A methionine on a loop of the target, Venom CUB domain protein 5, stands out at this site as a flexible, nonpolar side chain in a neighbourhood rich in arginine and lysine. Facing it is a helical minibinder of 72 residues.

Target sequence: MKVLLGLVLCSLISASFAQSHASALIRGMPVRRFFERWYPKGMPPFTDFTYTLNTTPDMVIELHCPAIYLFKPCSEYMFKIHDGDDVQVICETRKKFFYTSKSNTLSVQIITGKKPLKNCPKCSARPIKKT

Starting binder: DEALFNRMMRKFAEKSDEKYDEFLDRLDAFRARRAAAGPESPEAQLRADRQLFLDFLRRHRAEFGDILAMPN

Predicted structure:
Amino acid sequence: MKVLLGLVLCSLISASFAQSHASALIRGMPVRRFFERWYPKGMPPFTDFTYTLNTTPDMVIELHCPAIYLFKPCSEYMFKIHDGDDVQVICETRKKFFYTSKSNTLSVQIITGKKPLKNCPKCSARPIKKT
Amino acid sequence: DEALFNRMMRKFAEKSDEKYDEFLDRLDAFRARRAAAGPESPEAQLRADRQLFLDFLRRHRAEFGDILAMPN
């Protein structure tokens, strides 16, 4: 009883603090704006937020970010793309950024340091057929 | 046909950040209205989304006519 109740409470707490997991069925033209909650005010300091995208096994995910405004040092401000074990770290300004996952899942993570990040990334994603 | 829509969407996204952002706003609002009206099959949702995209390009034909004319 106590262990089961503790596990349920931990699950509820995790769900309360987890930013959305978009496990939407992505068919054709789904697009998600997963950092929009911070637009236009920007991101607070000391944010560590991960958004995980899933699609069907026969598809991959195309990430599109019209602009990513970041700056060094890389130790404090990062936009990370987790494609399985492959991690791409971005800590400089990128424009017209496209990334295509190798599998049917992709996680994007943004980390901020002691200063707020005024221009949060406006990214979207859509499924495309695996070749 | 799915390959064509993927190419069109990619070209659209590459061409105009402003119109891409505007279209996403319209798409979100459109999906919300349809969800409020009742359940739909995934296939019906896809067809409606694609039609909204094509209609958006047609309304801005001066800018996106080349995308509308893309070959299969």

That methionine is target M29, and binder M9, R50 and F53 initially gather around it. Nearby, the binder's first helix meets target F98, R126 and I128, while its second reaches target R33, H64 and S124. The structures and all effects on binding are computed, with none measured. Each candidate is compared with the parent sequence, the best design up to that point.

## Candidate 1: position 9

Changing M to F at position 9, in the first helix, is predicted to be helpful. The methionine lies against target M29 and R126, and the phenylalanine keeps both while also reaching P30. A broad, rigid ring probably fits this nonpolar stretch of loop more fully. F9 enters the parent sequence.

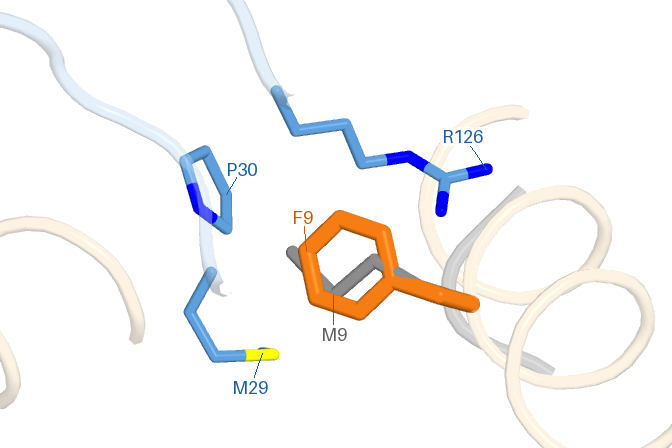
M to F at position 9, with the old side chain gray, the new one orange, and target M29, P30 and R126 blue. These views use one predicted model apiece and draw its polar contacts as dashes; the discussion ignores those that don't recur across predictions.

## Candidate 2: position 24

In the second helix, L to F at position 24 is predicted to be very harmful. The leucine nestles against target P30 and R32, whereas the phenylalanine variant has no reliable bound arrangement. The space may be too tight for a ring, and L24 stays.

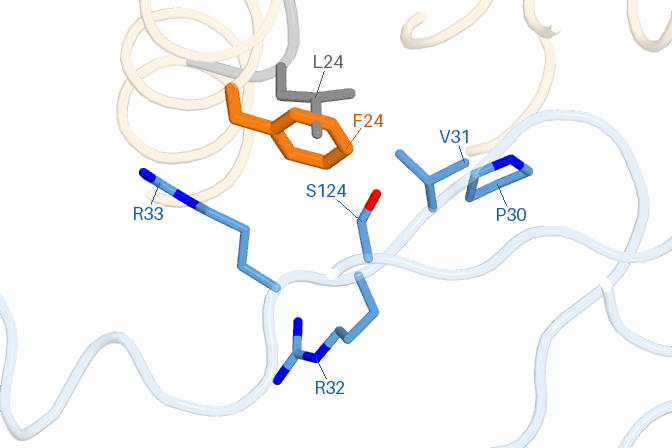
L to F at position 24, beside target P30, V31, R32 and R33.

## Candidate 3: positions 14 and 50

Together, E to D at position 14 and R to M at position 50 are predicted to be very harmful. Binder D14 still meets target F98 and adds a backbone hydrogen bond with K96, but position 50, in the third helix, lets go of target M29. Binder E2 and Y20 gain bonds to target R27 and H64, while binder D21, L24 and D25 all lose target R32. This suggests a shifted pose, though neither mutation can be singled out. Both are dropped.

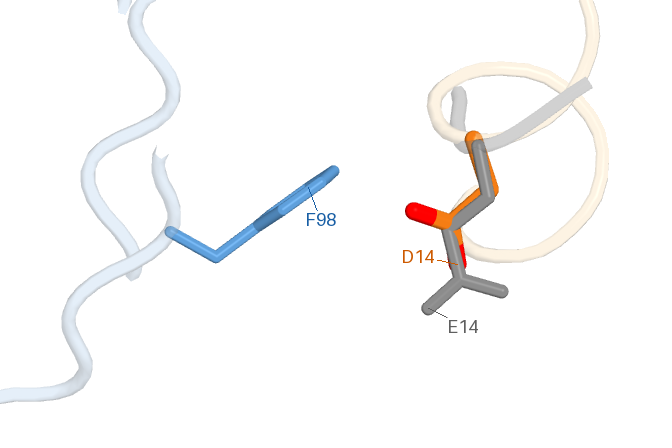
E to D at position 14, next to target F98.

## Candidate 4: position 31

Trimming R to A at position 31 is predicted to be harmful. From the second helix, the arginine donates hydrogen bonds to the backbone of target M29 and P30. Alanine makes no lasting contact, so the loop is presumably held less well. The arginine stays.

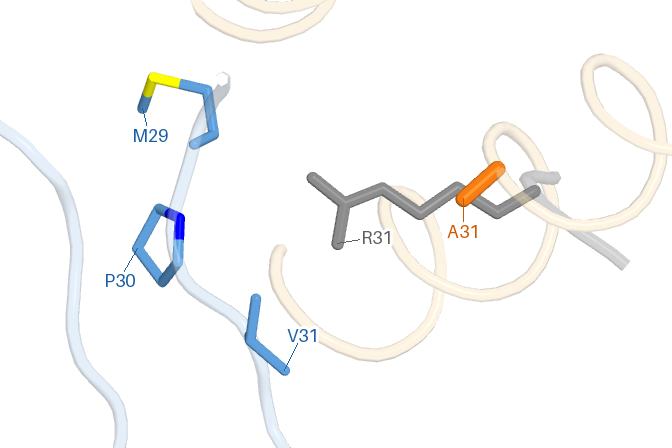
R to A at position 31, with target M29, P30 and V31.

## Candidate 5: position 50

The mutation R to A at position 50 is predicted to be harmless, with no gain to carry forward. The arginine's contact with target M29 disappears and seems dispensable. Losing that contact is therefore unlikely, by itself, to explain candidate 3.

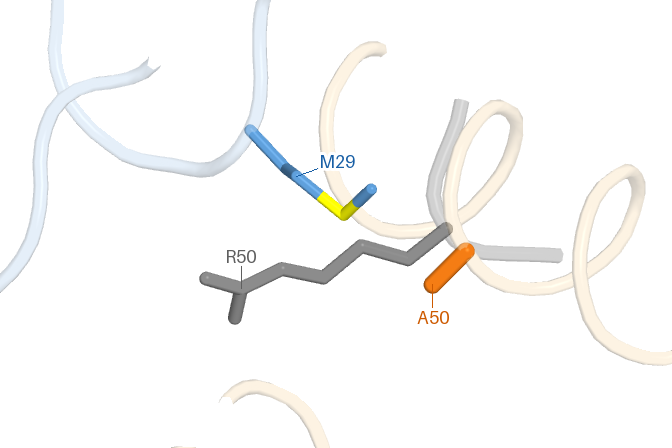
R to A at position 50, near target M29.

## Candidate 6: positions 25 and 28

Pairing D to N at position 25 with D to T at position 28 is predicted to be very harmful. In the parent sequence, D25 forms a salt bridge with target R32, and D28 grazes target R32 and R33. With both neutralized, the binder cannot be placed with confidence. The second helix probably needs negative charge here, although the individual contributions are unresolved. Both aspartates remain.

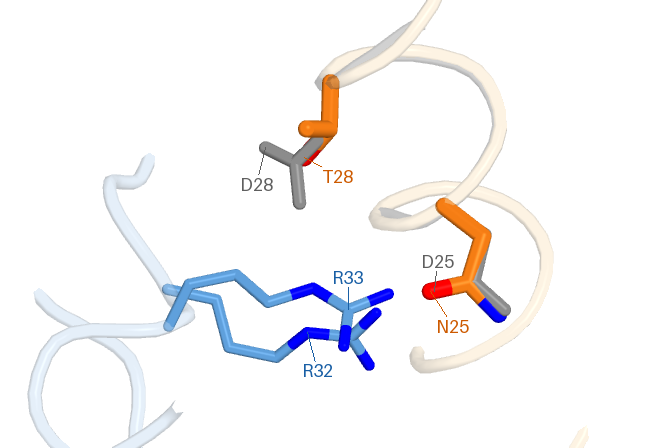
D to N at position 25 and D to T at position 28, laid onto the earlier pose beside target R32 and R33.

## Candidate 7: positions 2 and 49

The combination of E to D at position 2 and D to E at position 49 is predicted to be helpful. Binder position 2 still brushes target K129 and loses a marginal contact with M59. Position 49, in the third helix, rests on target M29 before and after. The contacts do not explain the gain, and both mutations join the parent sequence with the credit undivided.

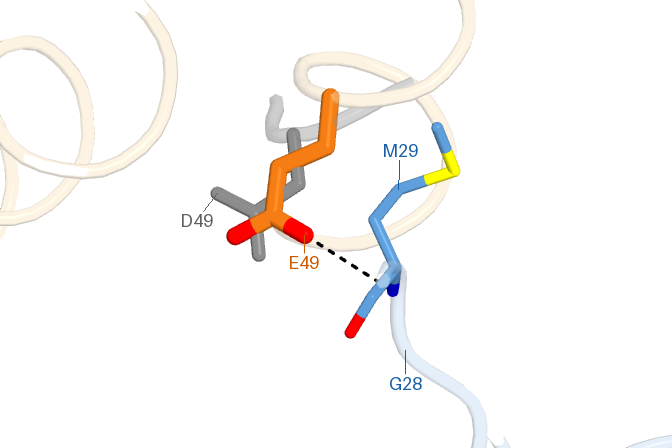
D to E at position 49, alongside target G28 and M29.

## Candidate 8: position 31

Exchanging R to Q at position 31 is predicted to be harmful. Glutamine can donate hydrogen bonds, yet it fails to keep those to the backbone of target M29 and P30. Arginine's longer reach may be what counts, and it is retained.

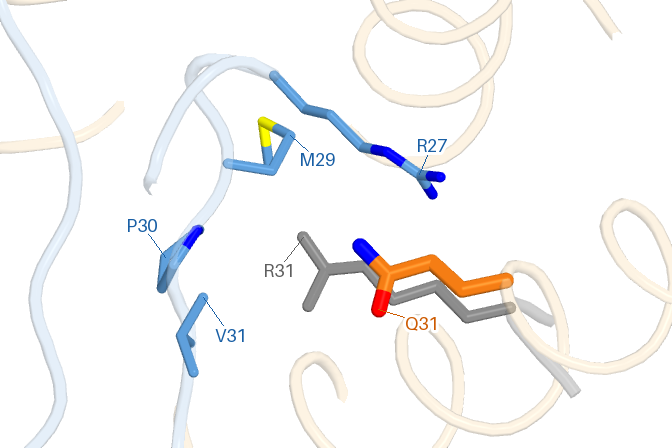
R to Q at position 31, with target R27, M29, P30 and V31.

## Candidate 9: positions 5 and 20

Making F to Y at position 5 along with Y to A at position 20 is predicted to be very harmful. Binder F5 touches target M29, while binder Y20 leans on target H64 and hydrogen bonds to S124. The variant has no convincing pose and is discarded. Either the new hydroxyl near the methionine or the missing tyrosine could be responsible.

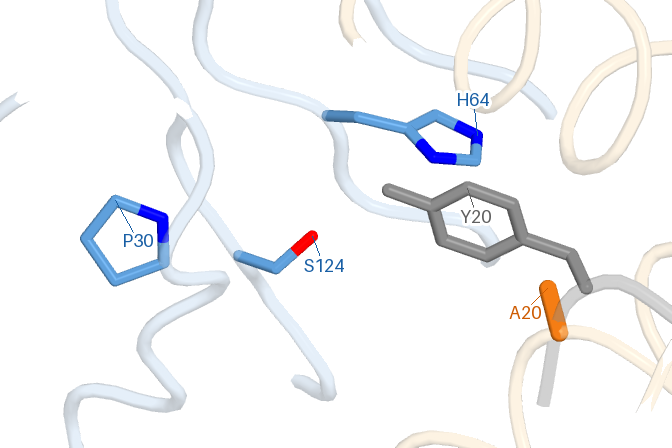
Y to A at position 20, facing target P30, H64 and S124.

## Candidate 10: position 24

Introducing a charge, L to E at position 24, is predicted to be very harmful. Leucine's packing against target P30 and R32 gives way to an uncertain pose, so leucine is kept. Considering the phenylalanine result too, this spot seems to need a moderately sized nonpolar group, despite the nearby arginine.

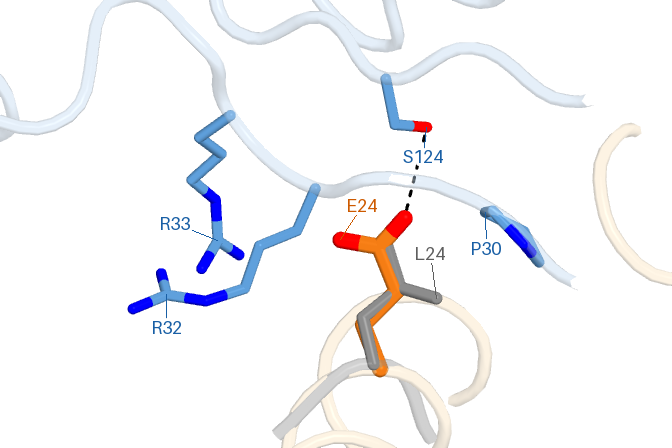
L to E at position 24, among target P30, R32, R33 and S124.

## Candidate 11: position 20

On its own, Y to L at position 20 is predicted to be very harmful. Leucine only skims target H64 and P66 and cannot hydrogen bond to S124. Binder A13 also parts from target F98, suggesting that the tyrosine, which stays, helps seat the neighbouring helix.

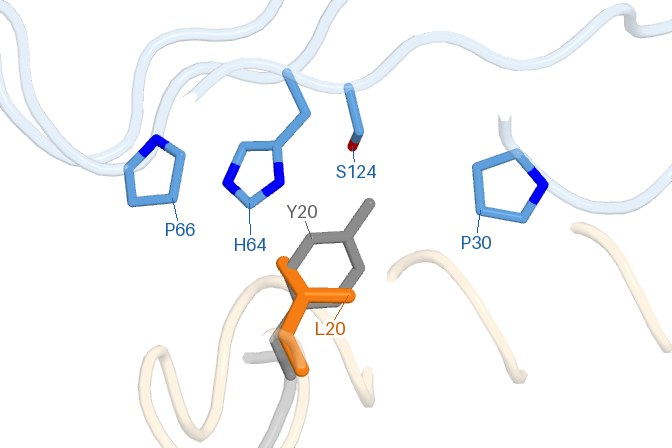
Y to L at position 20, near target H64, P66 and S124.

## Candidate 12: positions 6 and 20

This candidate carries N to F at position 6 and Y to W at position 20, and it is predicted to be very harmful. Binder F6 meets target R126 and I128 without asparagine's hydrogen bonds, and binder W20 meets target V31 and H64 without the bond to S124. Other contacts shift toward target V31 and R33, while some with F98, R32 and P30 vanish. Extra bulk apparently cannot replace well-placed polar groups, though the two effects cannot be separated. Neither mutation is kept.

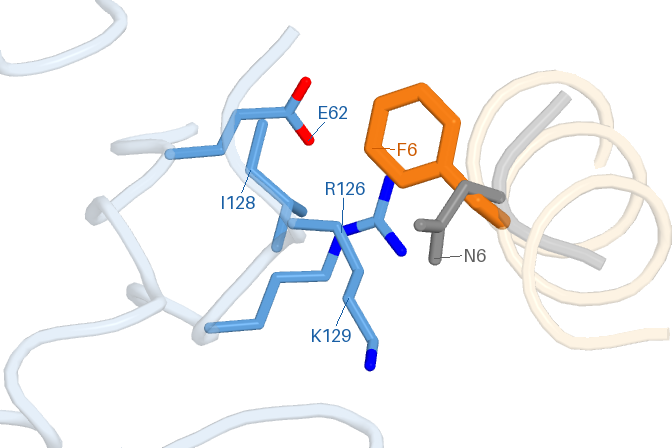
N to F at position 6, with target E62, R126, I128 and K129.

## Candidate 13: position 31

A charge reversal, R to E at position 31, is predicted to be harmful. Glutamate finds a salt bridge with target R32 but gives up the backbone of M29 and P30. Alanine, glutamine and glutamate all lose those hydrogen bonds, which is the likeliest reason R31 holds its place.

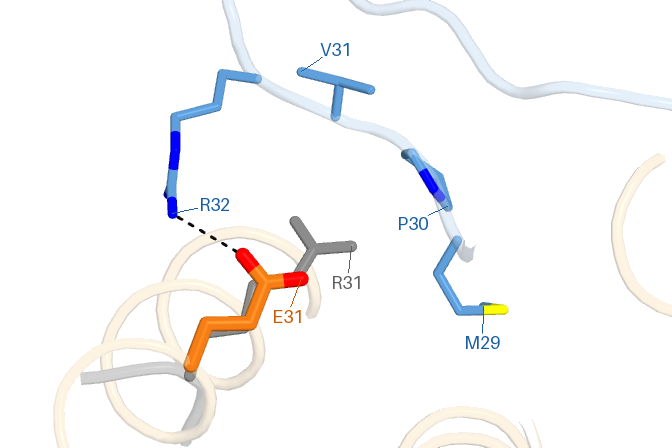
R to E at position 31, beside target M29, P30 and R32.

## Candidate 14: positions 20 and 25

Combining Y to F at position 20 with D to Q at position 25 is predicted to be very harmful. The ring still lies on target H64 but has no hydroxyl for S124. Binder Q25 trades salt bridges with target R32 and R33 for a faint touch on R32. Binder D28 picks up target R33, evidently without compensating. Either loss could dominate, and the parent sequence stands.

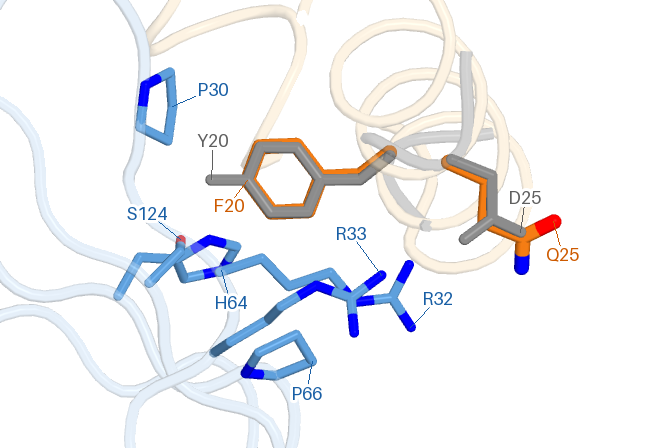
Y to F at position 20 and D to Q at position 25, with target R32, R33, H64 and S124.

## Candidate 15: position 6

In the first helix, N to D at position 6 is predicted to be helpful. Aspartate preserves the backbone hydrogen bond with target R126 and the packing against I128. The other hydrogen bond to R126 becomes a salt bridge, and a bond to the backbone of target K129 appears. Adding charge with almost no change of shape seems to suit this basic strand. D6 is carried forward.

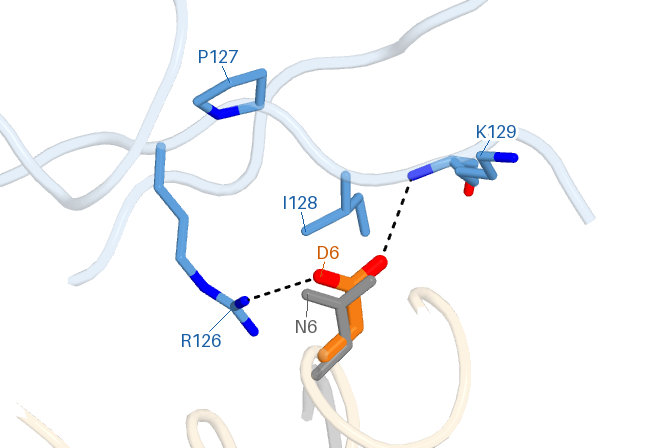
N to D at position 6, along target R126, P127, I128 and K129.

## Candidate 16: position 49

Going from E to M at position 49 is predicted to be harmful. Both side chains touch target M29, but binder F53 now loses its own contact with that residue. The new methionine may disturb the packing around it, and E49 remains.

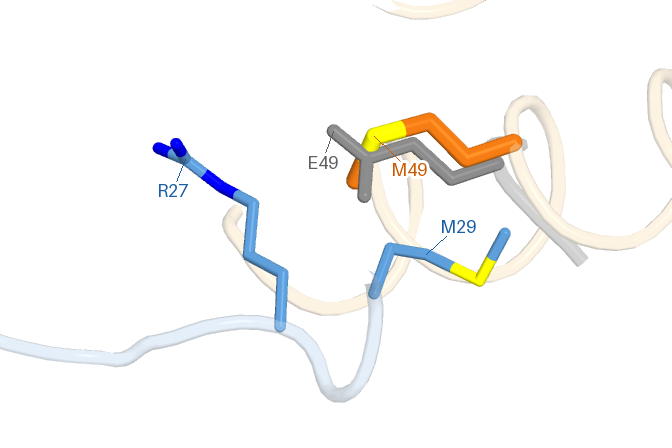
E to M at position 49, near target R27 and M29.

## Candidate 17: positions 21 and 28

Lengthening two acids, D to E at position 21 and D to E at position 28, is predicted to be harmless. Binder E21 maintains the salt bridges with target R32 and K122. Position 28 switches from target R32 to R33 and approaches the like charge of target E36. Flexible basic partners probably accommodate the extra length. With no clear gain, the parent sequence is unchanged.

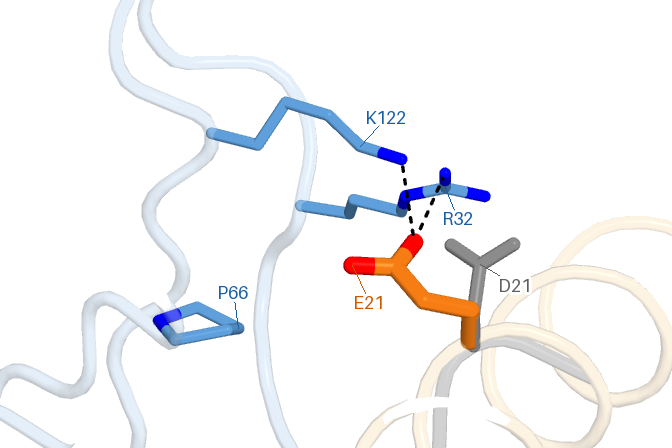
D to E at position 21, with target R32, P66 and K122.

## Candidate 18: position 15

At the end of the first helix, K to W at position 15 is predicted to be very harmful. The lysine hardly reaches target K96, yet tryptophan leaves the binder without a dependable pose. So slight a contact does not explain the result. K15 stays.

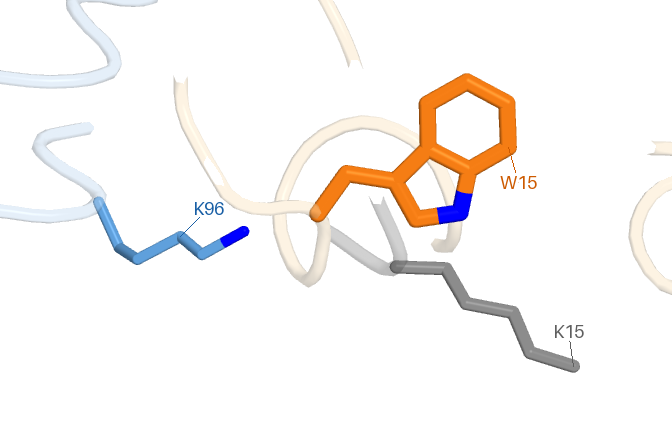
K to W at position 15, laid onto the earlier pose near target K96.

## Candidate 19: position 16

In the adjoining loop, S to L at position 16 is predicted to be very harmful. Either residue merely grazes target K96, but binder D21 loses its salt bridge with target R32 as binder Y20 gains a hydrogen bond to target H64. The effect may be indirect, through the turn that positions the second helix. Serine is retained.

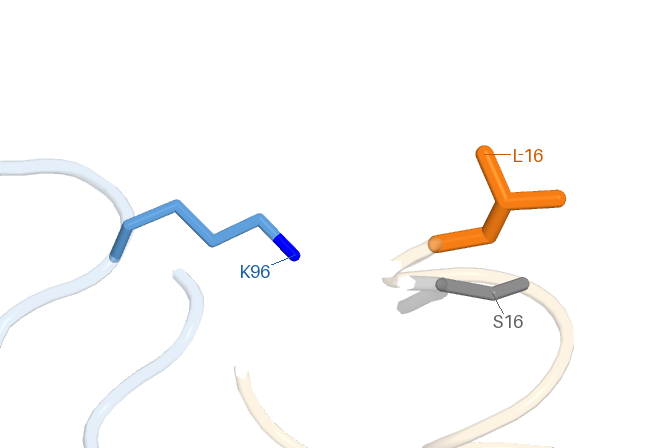
S to L at position 16, beside target K96.

## The final design

Candidate 15 is the best overall, with predicted binding far better than that of the starting design and a confidently modelled interface. It carries E to D at position 2, N to D at position 6, M to F at position 9 and D to E at position 49.

Final binder: DDALFDRMFRKFAEKSDEKYDEFLDRLDAFRARRAAAGPESPEAQLRAERQLFLDFLRRHRAEFGDILAMPN

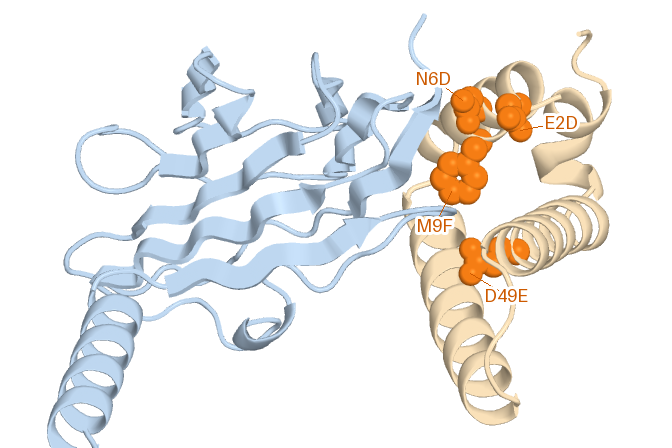
The whole final complex, with the target pale blue, the binder pale orange and side chains that differ from the start as orange spheres.

## What this target wants

The predictions favor a largely nonpolar enclosure for target M29, formed by binder F5, F9, F23, L27 and F53, with the ring at position 9 extending to target P30. They also favor arginine at position 31 to hold that loop's backbone, leucine at position 24 against target P30 and R32, and tyrosine at position 20 to offer a ring to target H64 and a hydroxyl to S124.

Around this core, the modelled preference is for acids facing the target's basic residues: position 6 toward R126, and positions 21, 25 and 28 toward R32 and its basic neighbours. Glutamates are tolerated together at positions 21 and 28, while binder D2 and E49 are supported only as a pair. Binder R10, A13 and E14 cover target F98, and position 50 can do without its arginine.

The predictions argue against replacing binder Y20 or R31, putting a ring or an acid at position 24, neutralizing positions 25 and 28 together, placing methionine at position 49, or adding bulky nonpolar groups at positions 15 and 16, even though those two scarcely meet the target.